# Substitutions in an antibody Fv modelled against a thioredoxin family protein

The binder, an antibody Fv, covered a surface of helices and adjoining loops on its target, a thioredoxin family protein from Pseudomonadota. All structures and binding outcomes below came from computation, and none was measured.

Target sequence: MASRLRLYTRKGCGLCDEMLAQAEPVAQRFGLTIDTVDIDADADLRDRYNTLIPVLVLDRTEVCHHFFDQAALERALTGMSTHG

Starting design: VH: QVQLVQSGGEVKKPGASVKVSCKASGYNIDVLLISWVRQAPGQGLEWMGWILLNNGRTNYEQKFQGRVTMTTDTSTGTAYMELRSLTSDDTAVYYCARDAGYDGSSYYYYGMGVWGQGTTVTVSS VL: DIQLTQSPDSLAVSLGERATINCKSSQSLTGRLSKKSYLAWYQQKPGQPPKLLIYWASDRASGVPDRFSGSGSGTDFTLTISSLQAEDVAVYYCQQFQGYKWTFGGGTKVDIK

Backbone model:
């Protein structure tokens, strides 16, 4: 199945909106969209991510949290192509 | 009740540095964003930057980049702001403030809900 | 950088009358995901630290009287004190918290006429 890029978020999170805005053009260059996930809709997600949001995850691996890291995303996406 | 207690006022000469402490009590520092804000006499509020207490990551206003260092001691719940190369323009009250977003279980970024009492720094020759 | 312009710089309002303070942002403060406006209002009395009144443009912080209300979206925001009380004499600041860098407006001093 195709790789899945997720952004774990919370309503009213300004850092979350900023990470999405910076990550989308990078993801688009690799043919991916970013799925946003509200951590408050699931107690397990809230327990895991409550202090870490925003968290950008490619499949099961964290790319970055709190601040967008373009180099980290590009490395992860390039590694996906190599393994794909 | 959540409180932020700052170190006492200081008088400095131009060219010196100042380090202001901000001790948090009554909350979990793992989720805290601490902002530093200053106010010169008769002037408005000026945001200097913030620090995440759980990992020490910072973001500074460009005007202070290179002159400010914000740090944390998570074992004591204390944040620090050091401003170097002081001039008379740095005379101000310096506040720390906690992001309003932590309610004991959930974290949100929506403003500065808890403020320290302020630390007056006077820079004079 | 996002600039915030408050108006007026000062106003005098009779006790029990409405006070209106405006804040204009150089760019939209609307969150793409949340649709929330990333704007807060603070009250500061002499010799005291600021106190948070309003967040997300219109939500009152805990313990803030309902005579304080915030409105607006995008770039234009308003703080209204519906019936000015003596204890409301203060300087009021708007503040944006969009993205990684934050800014305050220049402040509006409210006095009793």
């Amino acid at each position: 199945m195709a790789s899945r890029l997720r952004l774990y978020t919370r309503k009213g999170c300004g850092l979350c909106d900023e990470m999405l805005a910076q990550a989308e053009p990078v993801a688009q260059r690799f043919g991916l969209t970013i799925d946003t996930v509200d951590i408050d809709a699931d107690a397990d997600l809230r327990d895991r991510y409550n202090t870490l949001i925003p968290v950008l995850v490619l499949d099961r691996t964290e790319v970055c949290h709190h601040f967008f890291d373009q180099a980290a995303l590009e490395r992860a996406l390039t590694g996906m192509s190599t393994h794909g | 009740q959540v409180q932020l207690v700052q170190s006492g006022g200081e008088v400095k000469k131009p060219g010196a540095s100042v380090k202001v402490s901000c001790k948090a009590s009554g909350y979990n520092i793992d989720v805290l964003l601490i902002s530093w804000v200053r106010q010169a006499p008769g002037q408005g509020l000026e945001w200097m930057g913030w620090i995440l207490l759980n990992n020490g990551r910072t973001n500074y206003e460009q005007k202070f980049q290179g002159r400010v260092t914000m740090t944390t001691d998570t074992s004591t719940g204390t944040a620090y702001m050091e401003l170097r190369s002081l001039t008379s323009d740095d005379t101000a009250v310096y506040y720390c403030a906690r992001d309003a977003g932590y309610d004991g279980s959930s974290y949100y970024y929506y403003g500065m809900g808890v403020w320290g009492q302020g630390t007056t720094v006077t820079v004079s020759s | 950088d996002i600039q915030l312009t408050q108006s007026p710089d000062s106003l005098a309002v009779s006790l029990g009358e409405r006070a209106t303070i405006n804040c204009k942002s150089s760019q939209s403060l609307t969150g793409r995901l949340s649709k929330k406006s990333y704007l807060a209002w603070y009250q500061q009395k002499p010799g005291q630290p600021p106190k948070l009144l309003i967040y997300w443009a219109s939500d009152r912080a805990s313990g803030v009287p309902d005579r304080f209300s915030g409105s607006g979206s995008g770039t234009d925001f308003t703080l209204t004190i519906s019936s000015l009380q003596a204890e409301d004499v203060a300087v009021y600041y708007c503040q944006q918290f969009q993205g990684y860098k934050w800014t305050f407006g220049g402040g509006t001093k409210v006095d009793i006429k």

Numbering is sequential along each chain. Binder residues are marked VH or VL, and unmarked residues belong to the target. Each mutant was built from and compared with the template, the best design up to that point.

## 1. VH 57 and 99

In VH, R to F at position 57 with D to E at position 99 was predicted to impair binding. VH R57 (CDR-H2) had hydrogen-bonded to the H65 backbone and lain against F67, while VH D99 (CDR-H3) had no stable contact. Phenylalanine cannot donate that bond, but the mutant could not be placed reliably, leaving the cause uncertain.

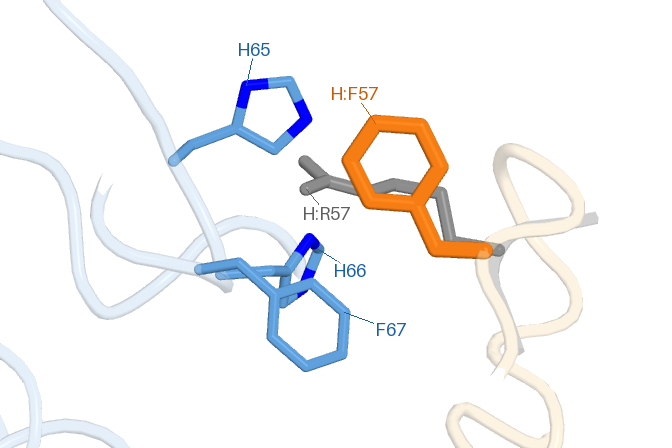
R to F at VH position 57 beside H65, H66 and F67, with the old side chain gray, the new one orange and target residues blue. Each close-up shows one of several predicted models, with close polar atoms joined by dashes; the description keeps to bonds found in a majority of the models.

## 2. VL 33 and 99

In VL, L to I at position 33 with G to A at position 99 was expected to reduce affinity. VL L33 (CDR-L1) had rested on D17, L20 and T36, and VL G99 (CDR-L3) had grazed G14, L15 and E18. No dependable pose emerged to explain the result.

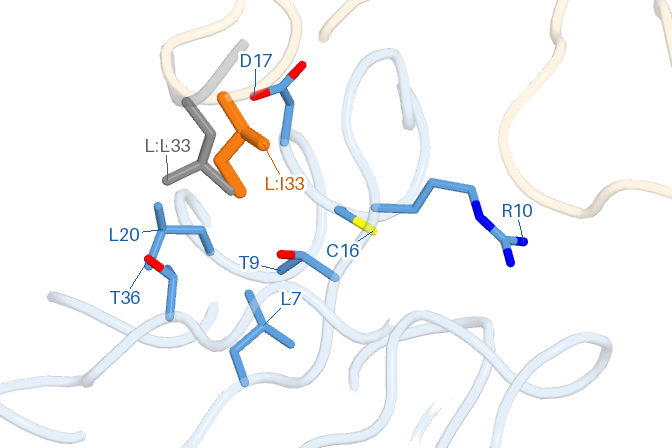
L to I at VL position 33, near D17, L20 and T36.

## 3. VH 109 and VL 99

Y to F at VH position 109 with G to P at VL position 99 was predicted to be deleterious. VH Y109 (CDR-H3) had leaned on L15. Proline restricts the backbone and may have distorted CDR-L3, although the mutant's placement was too uncertain to tell.

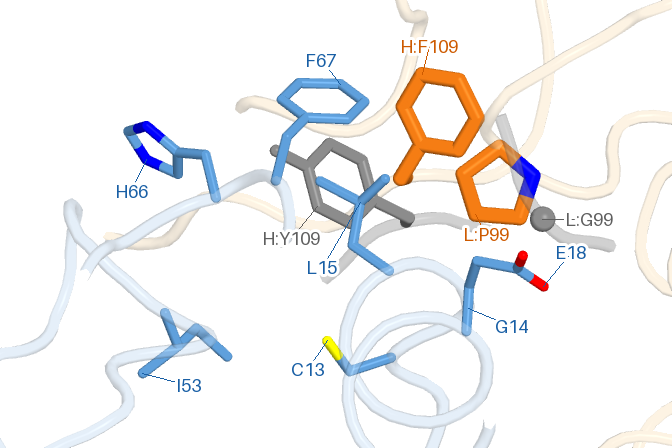
Y to F at VH position 109 and G to P at VL position 99, near G14, L15 and E18.

## 4. VH 109 and VL 31

Y to L at VH position 109 with G to K at VL position 31 was predicted to strengthen binding greatly, and this mutant became the template. VH L109 touched G14 as well as L15. In CDR-L1, where glycine had only brushed D17, VL K31 lay against it and formed a salt bridge with E18.

The pose shifted. VH Y107 exchanged its backbone hydrogen bond to R10 for one with the G14 backbone and settled against L15, and VL S34 gained a backbone bond to D17. VH L52 left H66, and VH S105 lost its backbone bond to N50. A smaller hydrophobic residue and a complementary charge plausibly improved the fit, but their contributions were not separated.

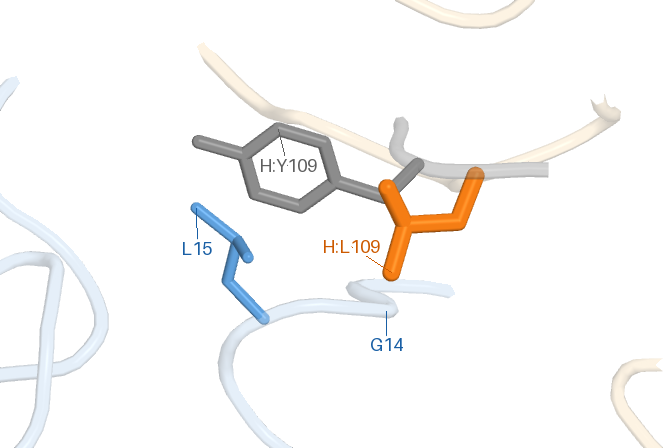
Y to L at VH position 109 beside G14 and L15, with the old binder superposed on the new pose.

## 5. VH 57 and 107

The mutant carrying R to V at position 57 and Y to M at position 107, both in VH, was inferior by the score. The short valine no longer reached F67. VH M107 kept the side-chain contact with L15 and the backbone bond to G14, but lost the backbone bond to L15.

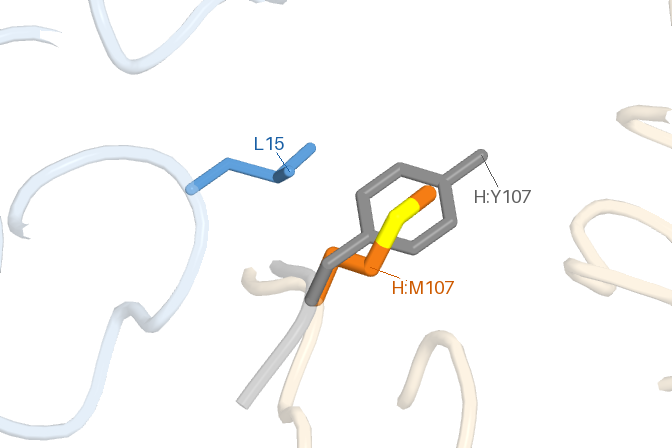
Y to M at VH position 107, beside L15.

## 6. VH 105 and VL 100

S to T at VH position 105 with Y to L at VL position 100 was predicted to weaken binding. The contact at VH 105 moved from N50 to T51. VL Y100 (CDR-L3) had spanned L15, E18, F67 and F68 and hydrogen-bonded to the F68 backbone. Leucine, shorter and without a hydroxyl, touched only E18 and F67, which a backbone bond to E18 apparently did not offset.

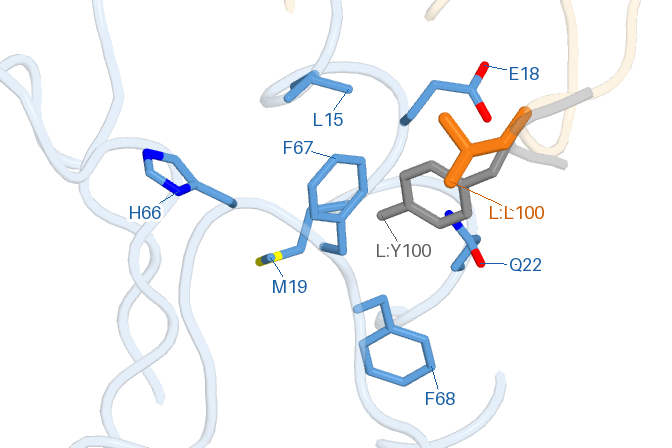
Y to L at VL position 100, among L15, E18, F67 and F68.

## 7. VH 109, VL 31 and VL 100

L to Y at VH position 109, K to G at VL position 31 and Y to R at VL position 100 were together expected to reduce affinity sharply. The two reversions removed the VL K31 salt bridge and the VH L109 contacts with G14 and L15. The pose moved, regaining some starting contacts while VH Y107 lost its backbone bond to G14. VL R100 paired with E18 but gave up L15 and F68.

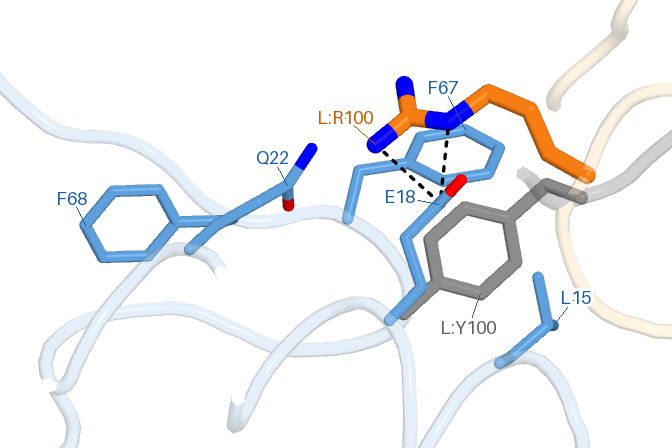
Y to R at VL position 100 near L15, E18, F67 and F68, with the old binder superposed on the new pose.

## 8. VH 106 and 109

In CDR-H3, S to I at VH position 106 with L to N at VH position 109 was predicted to be strongly deleterious. No reliable complex was obtained. Isoleucine lacks the hydroxyl available to VH S106 for its bond to R10, and polar asparagine probably suited L15 poorly.

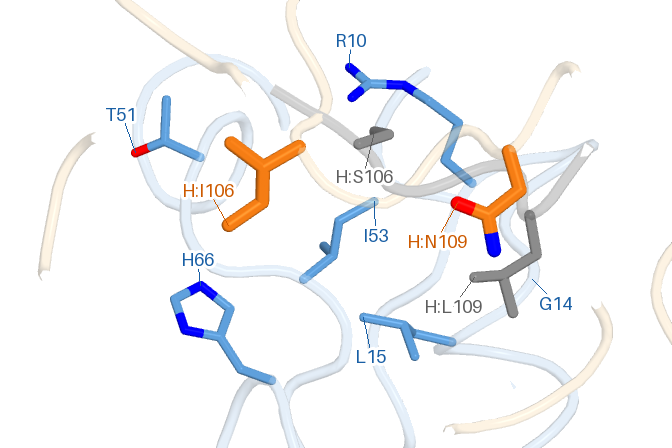
S to I at VH position 106 and L to N at VH position 109, near R10, G14 and L15.

## 9. VH 57 and VL 36

R to K at VH position 57 with K to I at VL position 36 was expected to enhance affinity, and both were carried forward. VH K57 preserved the contact with F67. VL I36 (CDR-L1) lightly touched G12 and D17, where lysine had made no lasting contact. VH S105 gained a hydrogen bond to N50, while VL L33 left T9 and VL S34 lost its backbone bond to D17. These mixed changes did not clearly explain the gain.

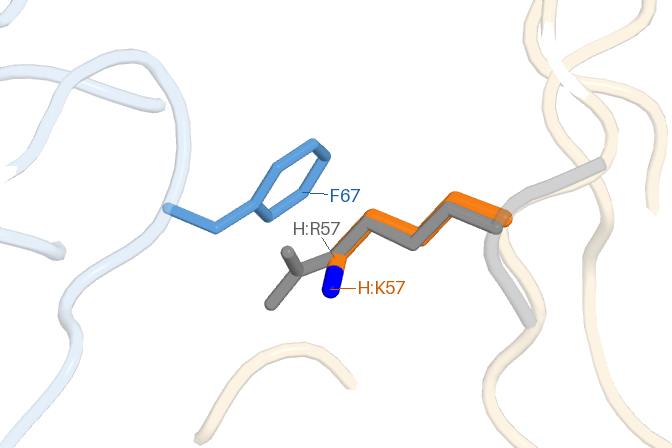
R to K at VH position 57, beside F67.

## 10. VH 107 and 108

Y to M at VH position 107 with Y to Q at VH position 108 was predicted to impair binding. Methionine again lost the backbone bond to L15. VH Y108 had covered G12 and C13, whereas glutamine only skimmed G12 and G14. The bonds from VH S105 to N50 and VH S106 to R10 also disappeared, suggesting that the tyrosines helped position CDR-H3.

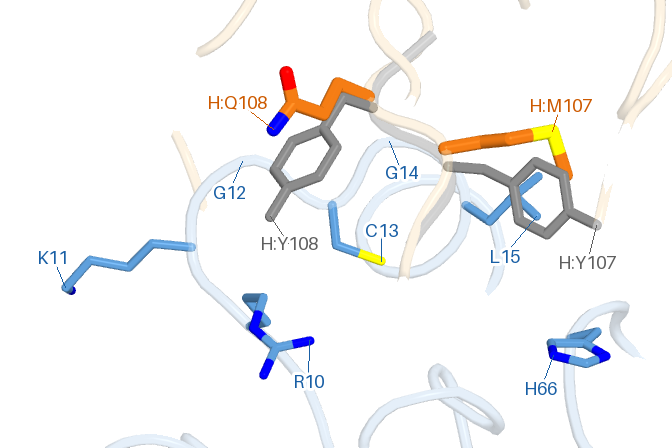
Y to M at VH position 107 and Y to Q at VH position 108, near G12, C13, G14 and L15.

## 11. VH 108 and VL 100

Y to F at both VH position 108 and VL position 100 was predicted to weaken binding substantially. VH F108 kept G12 but lost C13, and VH S105 lost its bond to N50. VL F100 retained the tyrosine's packing and added Q22, yet could not bond to the F68 backbone. At least one of the two hydroxyls therefore appeared important.

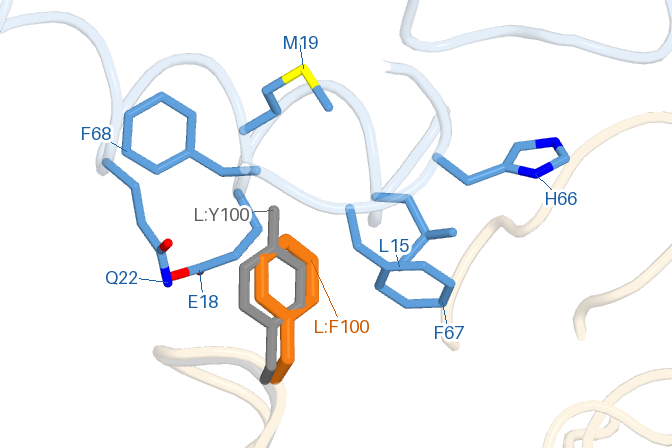
Y to F at VL position 100, among L15, E18, Q22, F67 and F68.

## 12. VL 99 and 100

G to Y at VL position 99 with Y to G at VL position 100 was far inferior by the score. VL Y99 kept the glycine's backbone bond to E18 and reached Q22, while VL G100 offered only a backbone bond to E18. Moving the ring by one residue thus abandoned L15, F67 and F68.

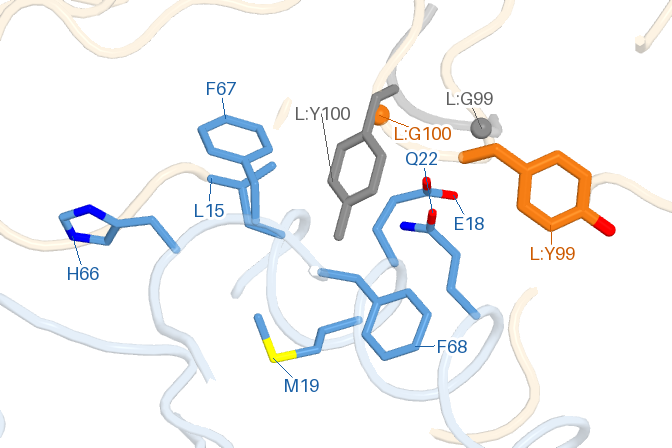
G to Y at VL position 99 and Y to G at VL position 100, near L15, E18, Q22, F67 and F68.

## 13. VL 31 and 34

A large drop in affinity was expected from K to H at VL position 31 with S to R at VL position 34. The pose was unresolved. Histidine, shorter and mostly neutral, may have failed to pair with E18, and arginine may have been too bulky where VL S34 had hydrogen-bonded to D17.

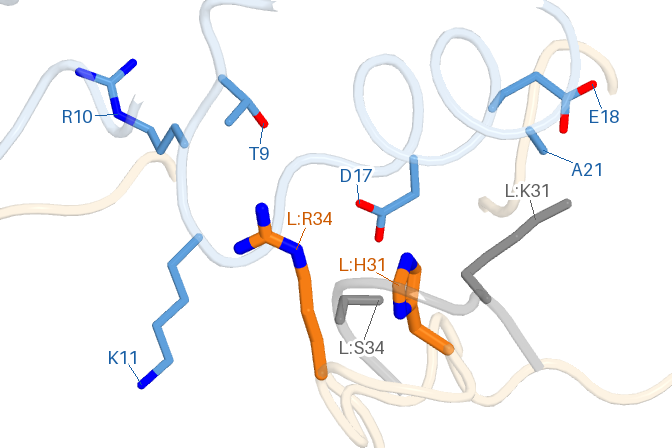
K to H at VL position 31 and S to R at VL position 34, near D17 and E18.

## 14. VH 31, VH 106 and VL 33

V to N at VH position 31, S to T at VH position 106 and L to N at VL position 33 were jointly predicted to improve binding, giving a new template. VH T106 kept the bond to R10 and added contact with C13, plausibly through its extra methyl group. VH 31 (CDR-H1) had no stable contact before or after. VL N33 kept L20 but lost T36, and VH L52 left F67. No substitution could be credited alone.

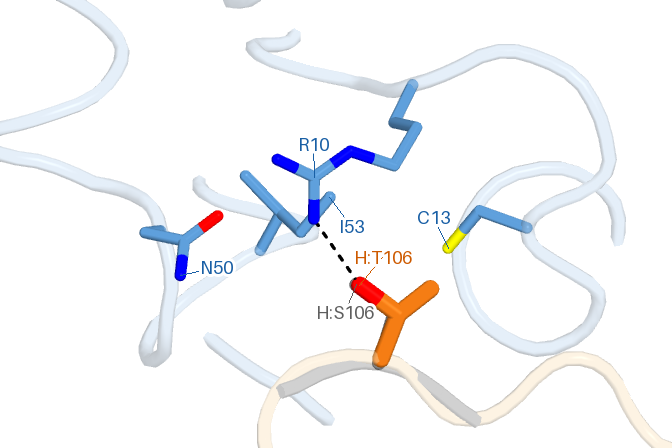
S to T at VH position 106, beside R10 and C13.

## 15. VL 32, 38 and 100

In VL, R to Y at position 32, Y to N at position 38 and Y to E at position 100 were predicted to impair binding severely. The mutant could not be positioned with confidence. It lacked the arginine that had paired with E24 and the CDR-L1 tyrosine that had covered G14 and bonded to D17. VL E100 may also have been repelled by E18.

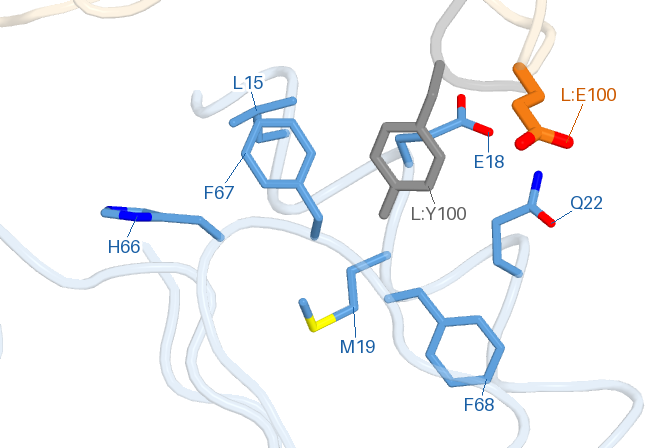
Y to E at VL position 100 near L15, E18, F67 and F68, with the mutant superposed on the earlier design's pose.

## 16. VL 38, 99 and 100

Y to H at position 38, G to N at position 99 and Y to F at position 100, all in VL, were predicted to be deleterious. VL H38 kept G14 and the hydrogen bond to D17 but no longer packed against D17. VL N99 preserved the backbone bond to E18, and VL F100 reached Q22 but lost F68 entirely. A new backbone bond between VH Y108 and G14 apparently did not compensate.

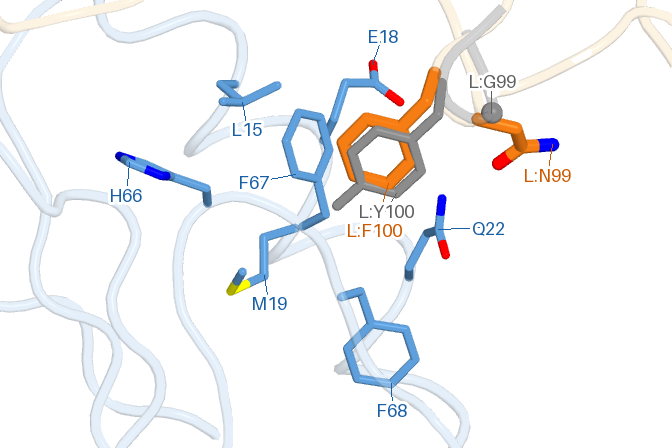
G to N at VL position 99 and Y to F at VL position 100, near E18, Q22, F67 and F68.

## 17. VL 31 and 38

K to G at VL position 31 with Y to L at VL position 38 was expected to reduce affinity markedly. Glycine forfeited the E18 salt bridge, and leucine touched G12 instead of G14 and D17. VL R32 gained contact with L20 and A21, and VL N33 a backbone bond to D17, but these seemed poor replacements for the side-chain bonds to the acidic pair.

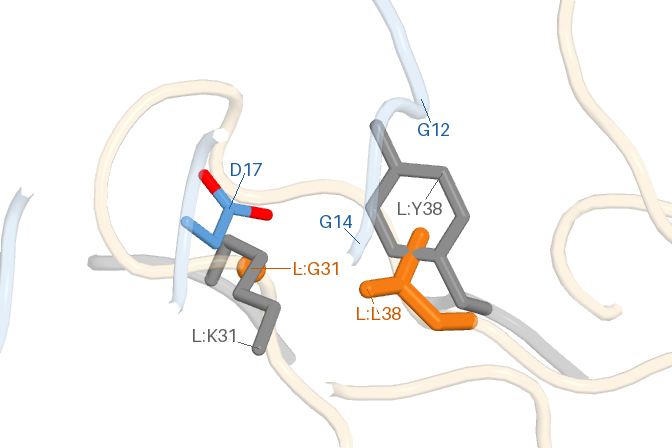
K to G at VL position 31 and Y to L at VL position 38 near G12, G14 and D17, with the old binder superposed on the new pose.

## The final design and the target's preferences

Mutant 14 was the best overall, with a confidently modelled interface and much stronger predicted binding than the starting design. It carried VH N31, K57, T106 and L109 and VL K31, N33 and I36.

Final design: VH: QVQLVQSGGEVKKPGASVKVSCKASGYNIDNLLISWVRQAPGQGLEWMGWILLNNGKTNYEQKFQGRVTMTTDTSTGTAYMELRSLTSDDTAVYYCARDAGYDGSTYYLYGMGVWGQGTTVTVSS VL: DIQLTQSPDSLAVSLGERATINCKSSQSLTKRNSKISYLAWYQQKPGQPPKLLIYWASDRASGVPDRFSGSGSGTDFTLTISSLQAEDVAVYYCQQFQGYKWTFGGGTKVDIK

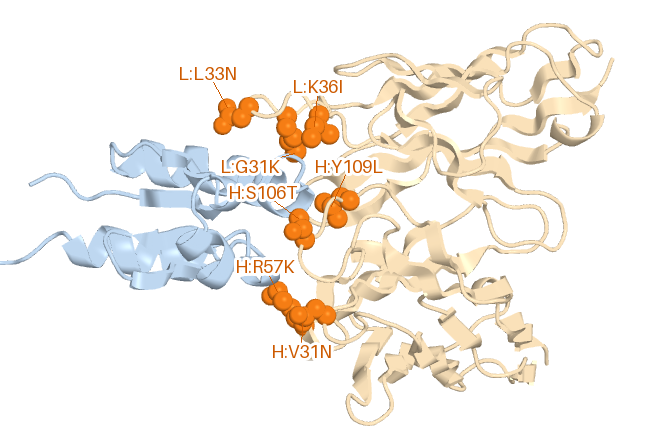
The final complex, with the target pale blue, the binder pale orange and side chains that differ from the start as orange spheres.

Because substitutions were always combined, preferences at single positions remain inferences. Along the acidic helix face, the predictions favored positive charges at VL K31 and VL R32, opposite E18 and E24, and hydrogen-bond donors at VL S34 and VL Y38 for D17. The hydrophobic patch of L15, F67 and F68 favored tyrosine at VL 100, which supplied both a ring and a bond to the F68 backbone, with VH W50 and a long side chain at VH 57 against F67.

In CDR-H3, the predictions favored small hydroxyl-bearing residues at VH 105 and 106 for N50 and R10, tyrosines at VH 107 and 108, and leucine at VH 109 against G14 and L15. They argued against removing the positive charge near E18, putting a polar residue at VH 109, or replacing the tyrosines at VL 38 and VL 100, even with other aromatic rings.